# Fitting a helical minibinder to ribosomal protein uS8c

The surface covered by this binder was a patch of β-strands and loops, with exposed hydrophobic side chains among polar and charged ones. It belonged to the small ribosomal subunit protein uS8c from Chloropicon.

Target sequence: MLKRQSSDSISAFFTQLRNGILARRKTICVPQTNLNWSLASLLLRENFIEGAFQISPKLEFFVVVLGERGAESKILNITRLSRPSKRVYIKSKKIPRILDGMGLVVLSTSQGLMTGQEARNKSLGGELLCEIW

The starting design was a three-helix minibinder of 73 residues: SERERYAQALLELARRVMSGSSRSAAEFRRDVERAARRFLRENFSSPEEARRAFRVMRLAIETYAEELAAAEQ

The predicted pose of the binder on its target:
């Protein structure tokens, strides 16, 4: 039934995000893991969400703020690219541009999570986690 | 950044108040919001930035209060 680690926290994050946007929620609760926190931090600095907050490492969740007015979200689609069953790695020169630069790819590199543009600027390749547009 | 430090300090205050005993959830929420609003007003140079930061933080505080109260039941 349960998928390996991919069916766990990051998939739950994407599901919560999609469901929250569709339901026009102002906030969502996300499983509290280092990977999810890194992704939330990336989304925040790229202005896809309005806030991310952790009050205790002992809690199983942290809170992401989508918007004060509900689902006025800049996110139209979130697609997972690399899965535990089929990892997708890419060299810096091959990092795609999504929707002619209107979208965002997220890579996991040796220096952490970053956008495709950041990875290209640093000449870093990595695991191509997801795309957001 | 300084705004992120303020947000963490206010969430820490909320965490400490929520872990303490006492009042109804509504009274707790009001006390945290009052303290946060005063803190942001006194520590941000831009009233617009302070108000936006407070609104975002309030949503998070309300969500935490609801989830933690539900867990107690």
């Amino acid at each position: 039934m349960l998928k390996r680690q991919s069916s766990d926290s990051i998939s739950a994050f994407f599901t919560q995000l999609r469901n929250g946007i569709l339901a026009r929620r102002k906030t969502i609760c996300v499983p509290q893991t280092n990977l999810n926190w890194s992704l939330a931090s990336l989304l925040l600095r790229e202005n896809f969400i309005e806030g991310a907050f952790q009050i205790s490492p002992k809690l199983e969740f942290f809170v992401v703020v989508l918007g004060e007015r509900g689902a006025e979200s800049k996110i139209l689609n979130i697609t997972r690219l690399s899965r535990p069953s089929k990892r997708v790695y890419i060299k810096s020169k091959k990092i795609p541009r999504i929707l002619d630069g209107m979208g965002l790819v997220v890579l996991s590199t040796s220096q952490g999570l970053m956008t495709g543009q950041e990875a290209r600027n640093k000449s870093l390749g990595g695991e191509l986690l997801c795309e957001i547009w | 950044s300084e705004r992120e430090r303020y947000a963490q300090a206010l969430l820490e205050l909320a965490r400490r108040v929520m872990s303490g005993s006492s009042r109804s959830a509504a009274e707790f929420r009001r006390d945290v919001e009052r303290a946060a609003r005063r803190f942001l007003r006194e520590n941000f140079s831009s009233p617009e930035e302070a108000r936006r930061a407070f609104r975002v933080m309030r949503l998070a505080i309300e969500t935490y209060a609801e989830e933690l109260a539900a867990a107690e039941q």

All the structures and binding outcomes here came from computation, and none was measured. Each candidate made one or more swaps in the template, meaning the best design up to that point. Swaps always refer to binder residues.

## 1. T63S and L68M

Predicted binding dropped with T63S and L68M, both in helix 3. Binder T63 had hydrogen-bonded to target T27 and rested against T27 and V63, while binder L68 had touched target L59. The candidate could not be placed reliably, so its contacts were unknown and neither swap could be singled out. The starting design remained the template.

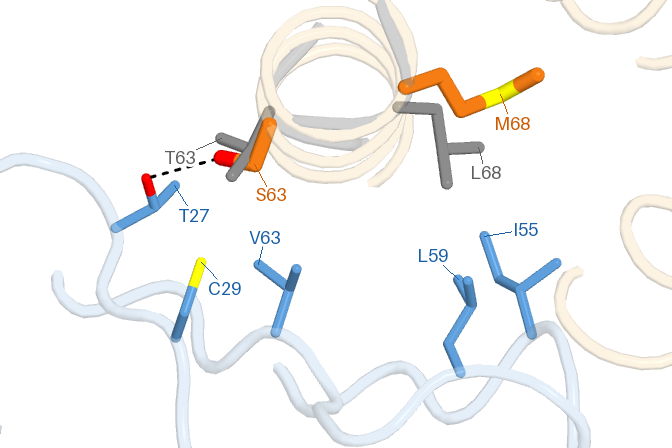
T63S and L68M, with old side chains in gray, new ones in orange, and target T27, C29, I55, L59 and V63 in blue. In every panel, a dashed line is a polar contact in that particular model; the discussion ignores those that don't recur across predictions.

## 2. L11Y and R15Q

Built into the template, L11Y and R15Q roughly preserved modelled binding. In helix 1, position 11 traded target F53 and I55 for Q54, and position 15 lost its hydrogen bond to the I55 backbone. Binder L10 and A14 picked up F53 and I55 respectively, perhaps offsetting the losses. The template was unchanged.

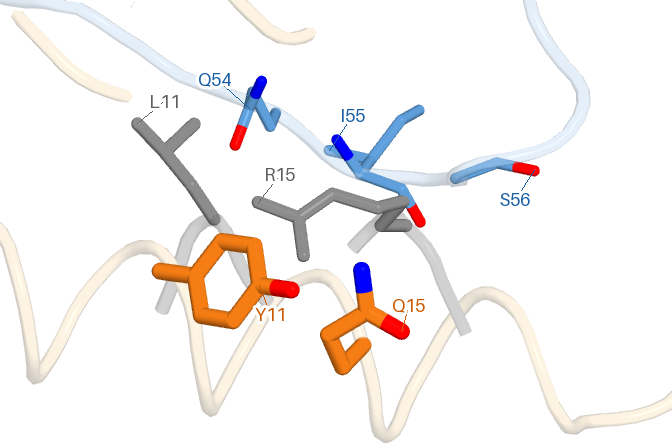
L11Y and R15Q near target Q54, I55 and S56, with the old binder overlaid on the new pose.

## 3. R3K

The R3K variant was predicted to bind about as well as the template. Arginine at this helix 1 position had no steady partner, whereas lysine lay against target L44 and formed a salt bridge with E50. Exposed ion pairs often gain little because water competes for both charges, which may explain the tie. The candidate was not adopted.

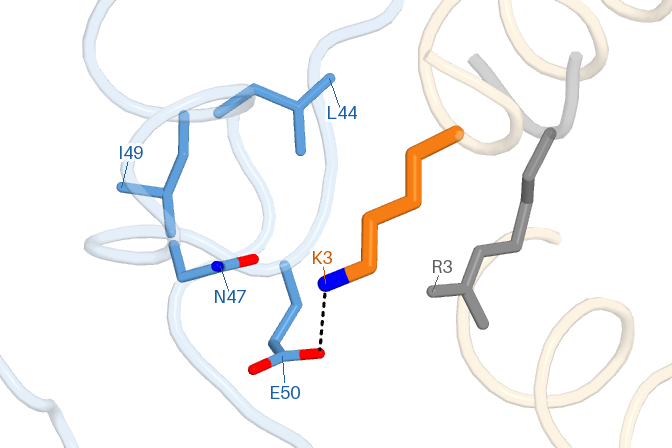
R3K near target L44, N47, I49 and E50, with the old binder overlaid on the new pose.

## 4. R3K and L11Y

Computed binding rose with R3K and L11Y together. Binder K3 reached target L44, and Y11 lay against target Q54 and I55. Along the same helix, binder Y6 and L10 gained target F53, and A14 gained I55, although binder Y64 lost its hydrogen bond to I55.

Since R3K alone had been neutral, the tyrosine appeared to help in this setting, possibly by seating helix 1 better. It had brought no gain alongside R15Q, so context seemed to matter. This candidate became the template.

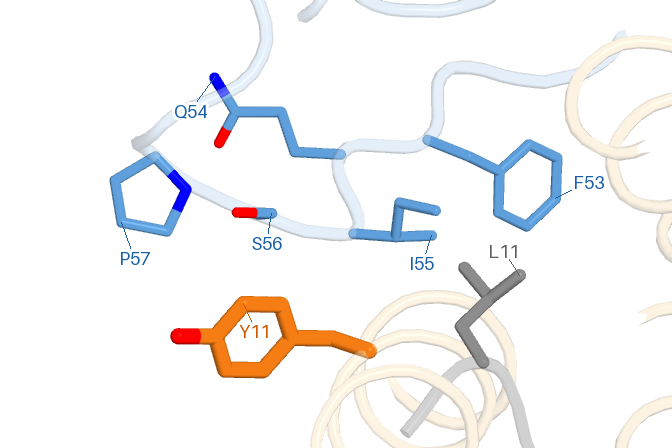
L11Y beside target F53, Q54, I55, S56 and P57.

## 5. L40V

Introduced into the template, L40V tightened predicted binding. Neither leucine nor the smaller valine at this helix 2 position made lasting contact with the target, so the contacts did not explain the gain. The swap was carried forward.

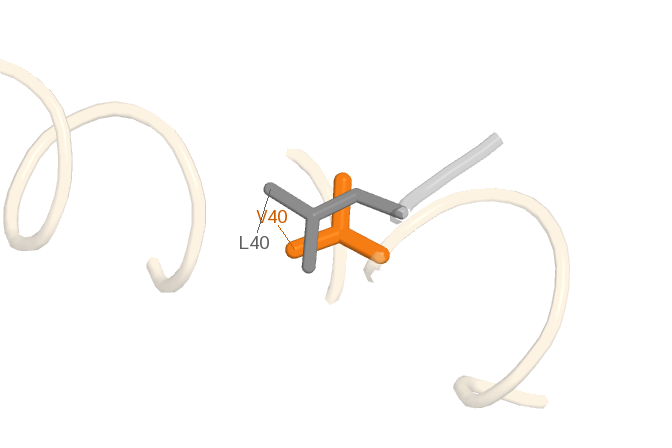
L40V, with no target residue near enough to be drawn.

## 6. L10I

Set against the template, the L10I variant was a weaker binder in the model. Both side chains reached from helix 1 to target F53. Isoleucine branches closer to the backbone and favors helices less than leucine, so the cost may have come from shape or helix stability. L10 stayed.

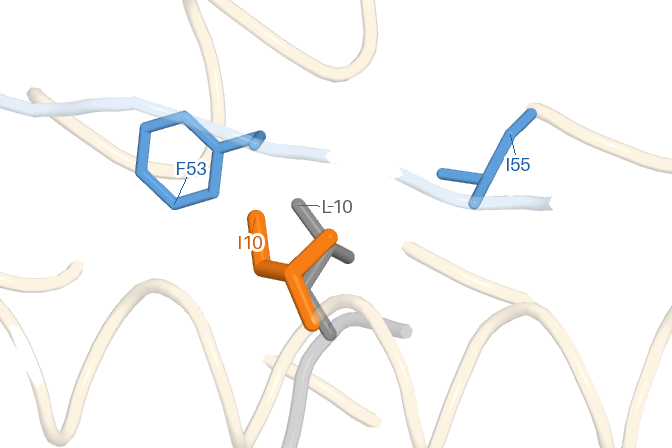
L10I beside target F53 and I55.

## 7. F28L and V56L

Predicted binding fell sharply with F28L and V56L. Binder F28 had reached from helix 2 to target I55, a contact that leucine lost. In helix 3, V56 had sat against target F53 and V65, while L56 met E68 instead. Both swaps gave up hydrophobic contacts, so either could have been responsible, and neither was kept.

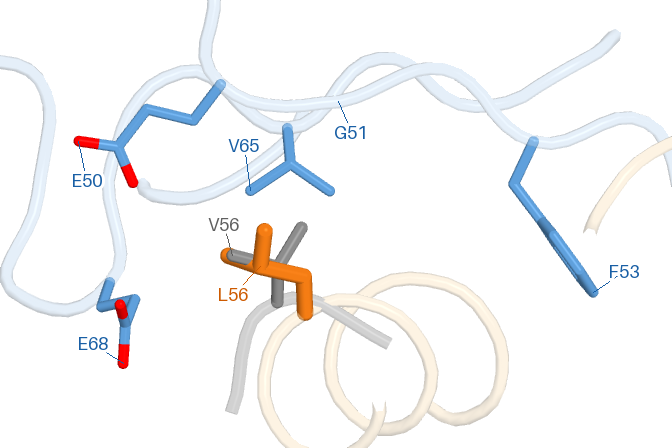
V56L among target E50, G51, F53, V65 and E68.

## 8. A14K, R55P and E67R

Added to the template, A14K, R55P and E67R greatly loosened modelled binding. Position 14 in helix 1 lost target I55. In helix 3, position 55 lost its salt bridge to target E68, while R67 still lay against target C29 and F61. Proline can also disrupt a helix, but this candidate could not separate the three effects. It was set aside.

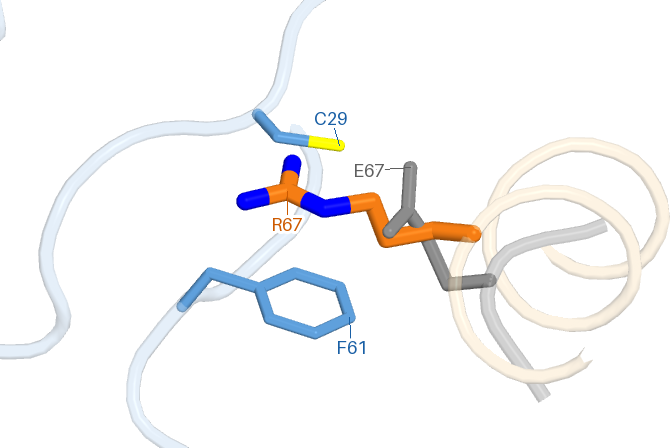
E67R beside target C29 and F61.

## 9. Y64W

The Y64W variant was predicted to be a far weaker binder than the template. From helix 3, tyrosine had nestled among target I55, L59, F61 and V63, and hydrogen-bonded to the backbone of F53 and V63. Tryptophan kept those hydrophobic neighbors and added S56, but made neither bond. The site probably needed tyrosine's hydroxyl and shape, and Y64 was retained.

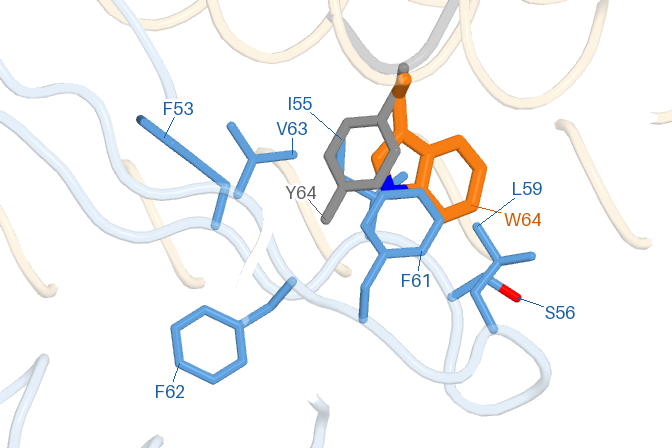
Y64W among target F53, I55, S56, L59, F61 and V63.

## 10. A14K

Computed binding dropped steeply with A14K alone. Alanine had fitted against target I55, whereas lysine found no stable partner. Elsewhere in helix 1, K3 lost target L44 and N47, and Y11 lost Q54, suggesting that the long, charged side chain had unseated the helix. This swap could by itself have accounted for candidate 8, though that did not clear the other two. A14 stayed.

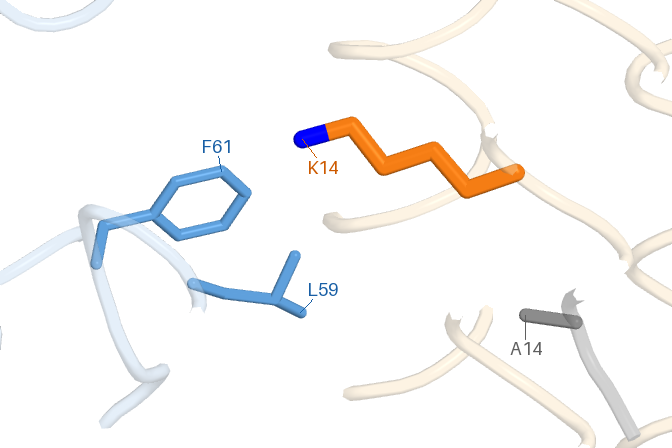
A14K with target L59 and F61, the old binder overlaid on the new pose.

## 11. R52L and V56L

Placed in the template's helix 3, R52L and V56L loosened predicted binding considerably. Position 52 lost a salt bridge to target E50 and only grazed E68. L56 kept target F53 but exchanged V65 for E68. Both candidates containing V56L had fared badly, hinting that leucine was too long here, although it was not tested alone. Both swaps were discarded.

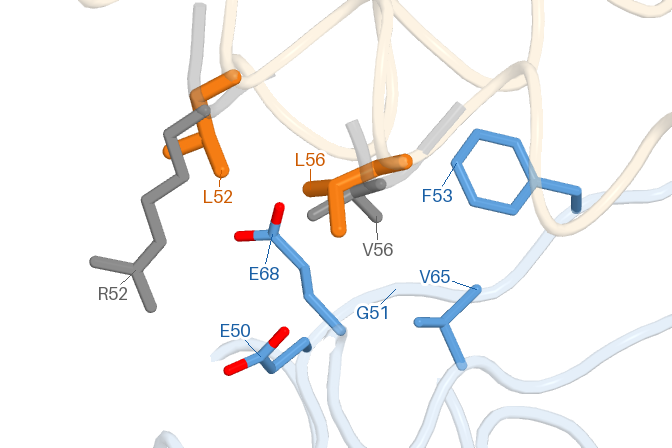
R52L and V56L near target E50, F53, V65 and E68.

## 12. K3A and Y11L

Compared with the template, the variant with K3A and Y11L was a much weaker binder in the model. Alanine lost lysine's contact with target L44 and its hydrogen bond to N47. Leucine at position 11 met target W37 in place of Q54, I55 and P57. The result fitted the idea that these two positions jointly anchored helix 1, and the template stood.

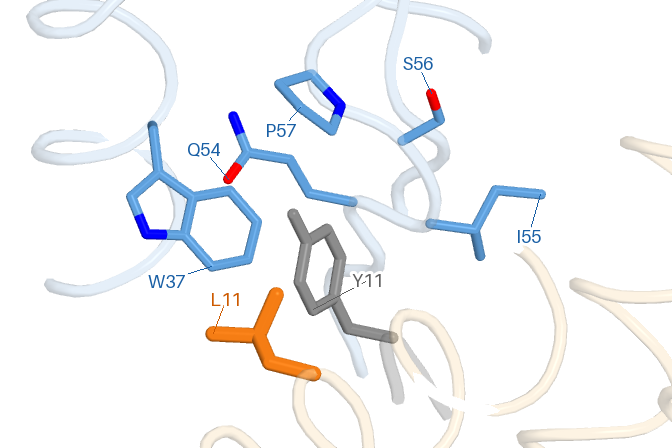
Y11L with target W37, Q54, I55 and P57.

## 13. E4D

Predicted binding declined with E4D. Glutamate in helix 1 had only brushed target L44, and aspartate made no steady contact. So small a change explained little, though aspartate's lower helix propensity may have contributed. E4 was kept.

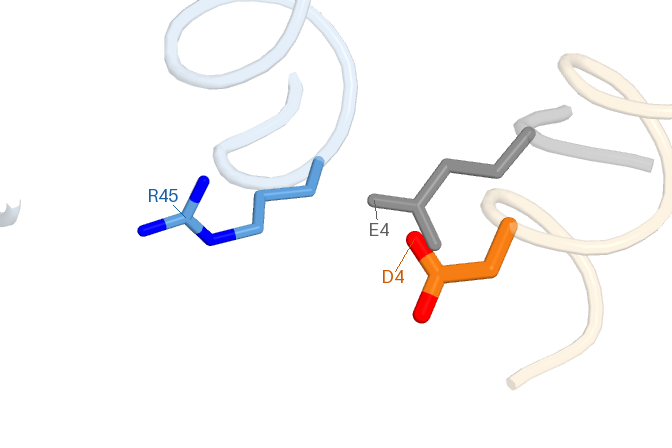
E4D near target R45, with the old binder overlaid on the new pose.

## 14. M57L

Engineered into the template, M57L greatly weakened modelled binding. Both residues touched target F53 from helix 3, but binder K3 lost its hydrogen bond to target N47, and Y11 lost target I55. Branched leucine may have fitted less well than flexible methionine and disturbed helix 1. The swap was dropped.

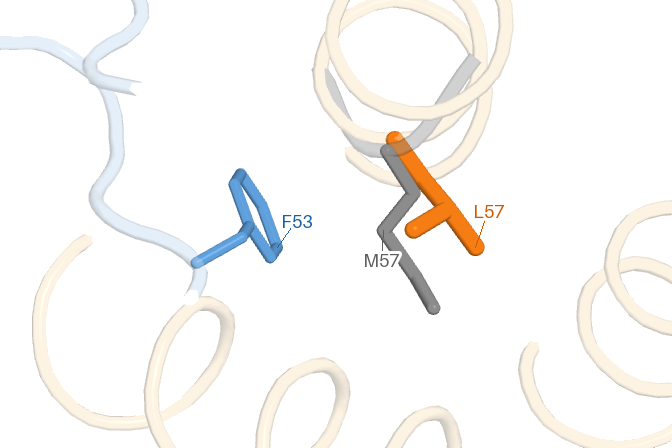
M57L beside target F53.

## 15. K3R, A7T and E33L

The variant with K3R, A7T and E33L was a stronger predicted binder than the template. R3 kept target L44 and N47, adding a hydrogen bond to the L44 backbone and a salt bridge to E50, though it came near the like charge of target K74. Position 7 left target F53 to touch W37 and hydrogen-bond to the A52 backbone. Binder Y6 also gained a bond to the backbone of target E50.

Position 33, in helix 2, had no steady target contact before or after. The added polar contacts were a plausible cause, but no single swap could be credited. All three entered the template.

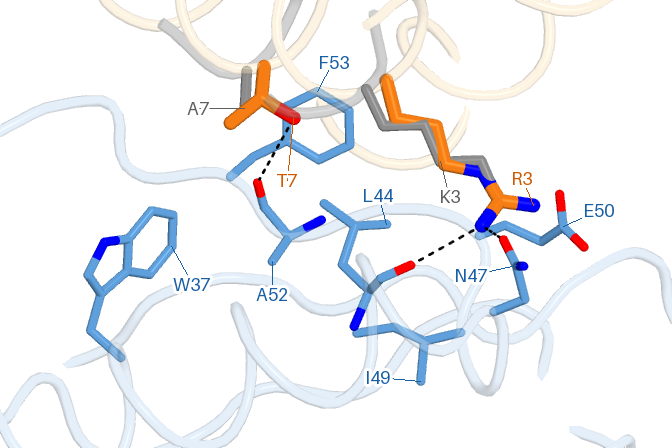
K3R and A7T among target W37, L44, N47, E50, A52 and F53.

## 16. R3K and Y6W

Computed binding rose with R3K and Y6W, both in helix 1. Lysine held on to target L44, N47 and E50, giving up the L44 backbone bond but avoiding the close approach to target K74. W6 stayed on target F53 without tyrosine's bond to E50. Less repulsion, a broader aromatic ring, or both may have outweighed the lost hydrogen bonds. This became the template.

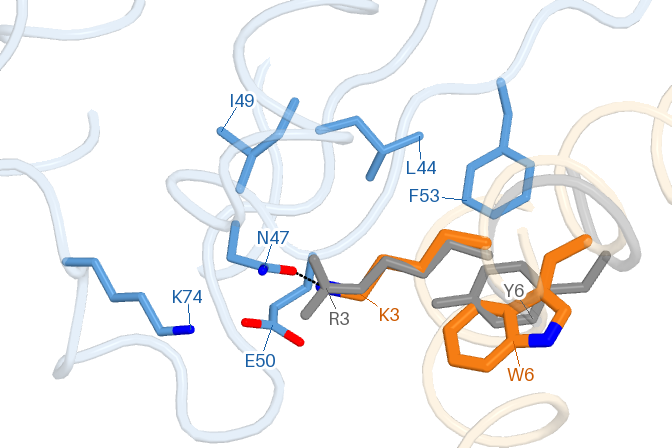
R3K and Y6W near target L44, N47, E50, F53 and K74.

## 17. M18F and A60I

Built into the template, M18F and A60I sharply loosened predicted binding. Position 18 in helix 1 lost a faint contact with target I55. In helix 3, I60 added target V63 and V65 to alanine's contact with F53, but neighboring binder V56 lost target F53 and E68. The extra bulk may have propped the helix away, although M18F could also have contributed. Neither swap was kept.

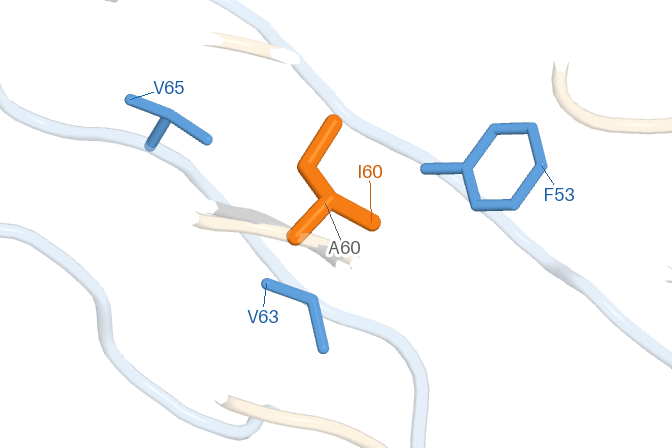
A60I against target F53, V63 and V65.

## The resulting design

Candidate 16 was the best overall, with far better predicted binding than the start. It carried R3K, Y6W, A7T, L11Y, E33L and L40V, and its interface was modelled with confidence.

Final sequence: SEKERWTQALYELARRVMSGSSRSAAEFRRDVLRAARRFVRENFSSPEEARRAFRVMRLAIETYAEELAAAEQ

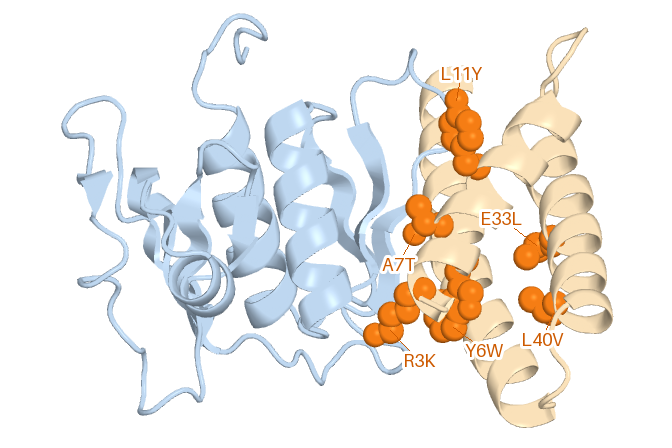
The final complex, with the target in pale blue, the binder in pale orange, and side chains that differ from the start as orange spheres.

## What this target wants

The predictions favored hydrophobic cover for target F53 and I55. Binder W6, L10, V56, M57 and A60 surrounded F53, while small A14 and aromatic Y11 and F28 met I55. Binder Y64 touched both, combining an aromatic ring with hydrogen bonds to the target backbone.

Around that center, the favored design used lysine at position 3 for target L44, N47 and E50, threonines at 7 and 63 to hydrogen-bond with target A52 and T27, and arginine at 55 to pair with target E68. Valine was preferred to leucine at binder position 40, despite making no steady target contact.

The predictions argued against lysine at binder position 14 and tryptophan at 64, and even against the conservative swaps M57L, L10I and E4D. Larger residues at 56 and 60, and removal of the arginines at 52 and 55, also looked risky, though that evidence came only from combined swaps.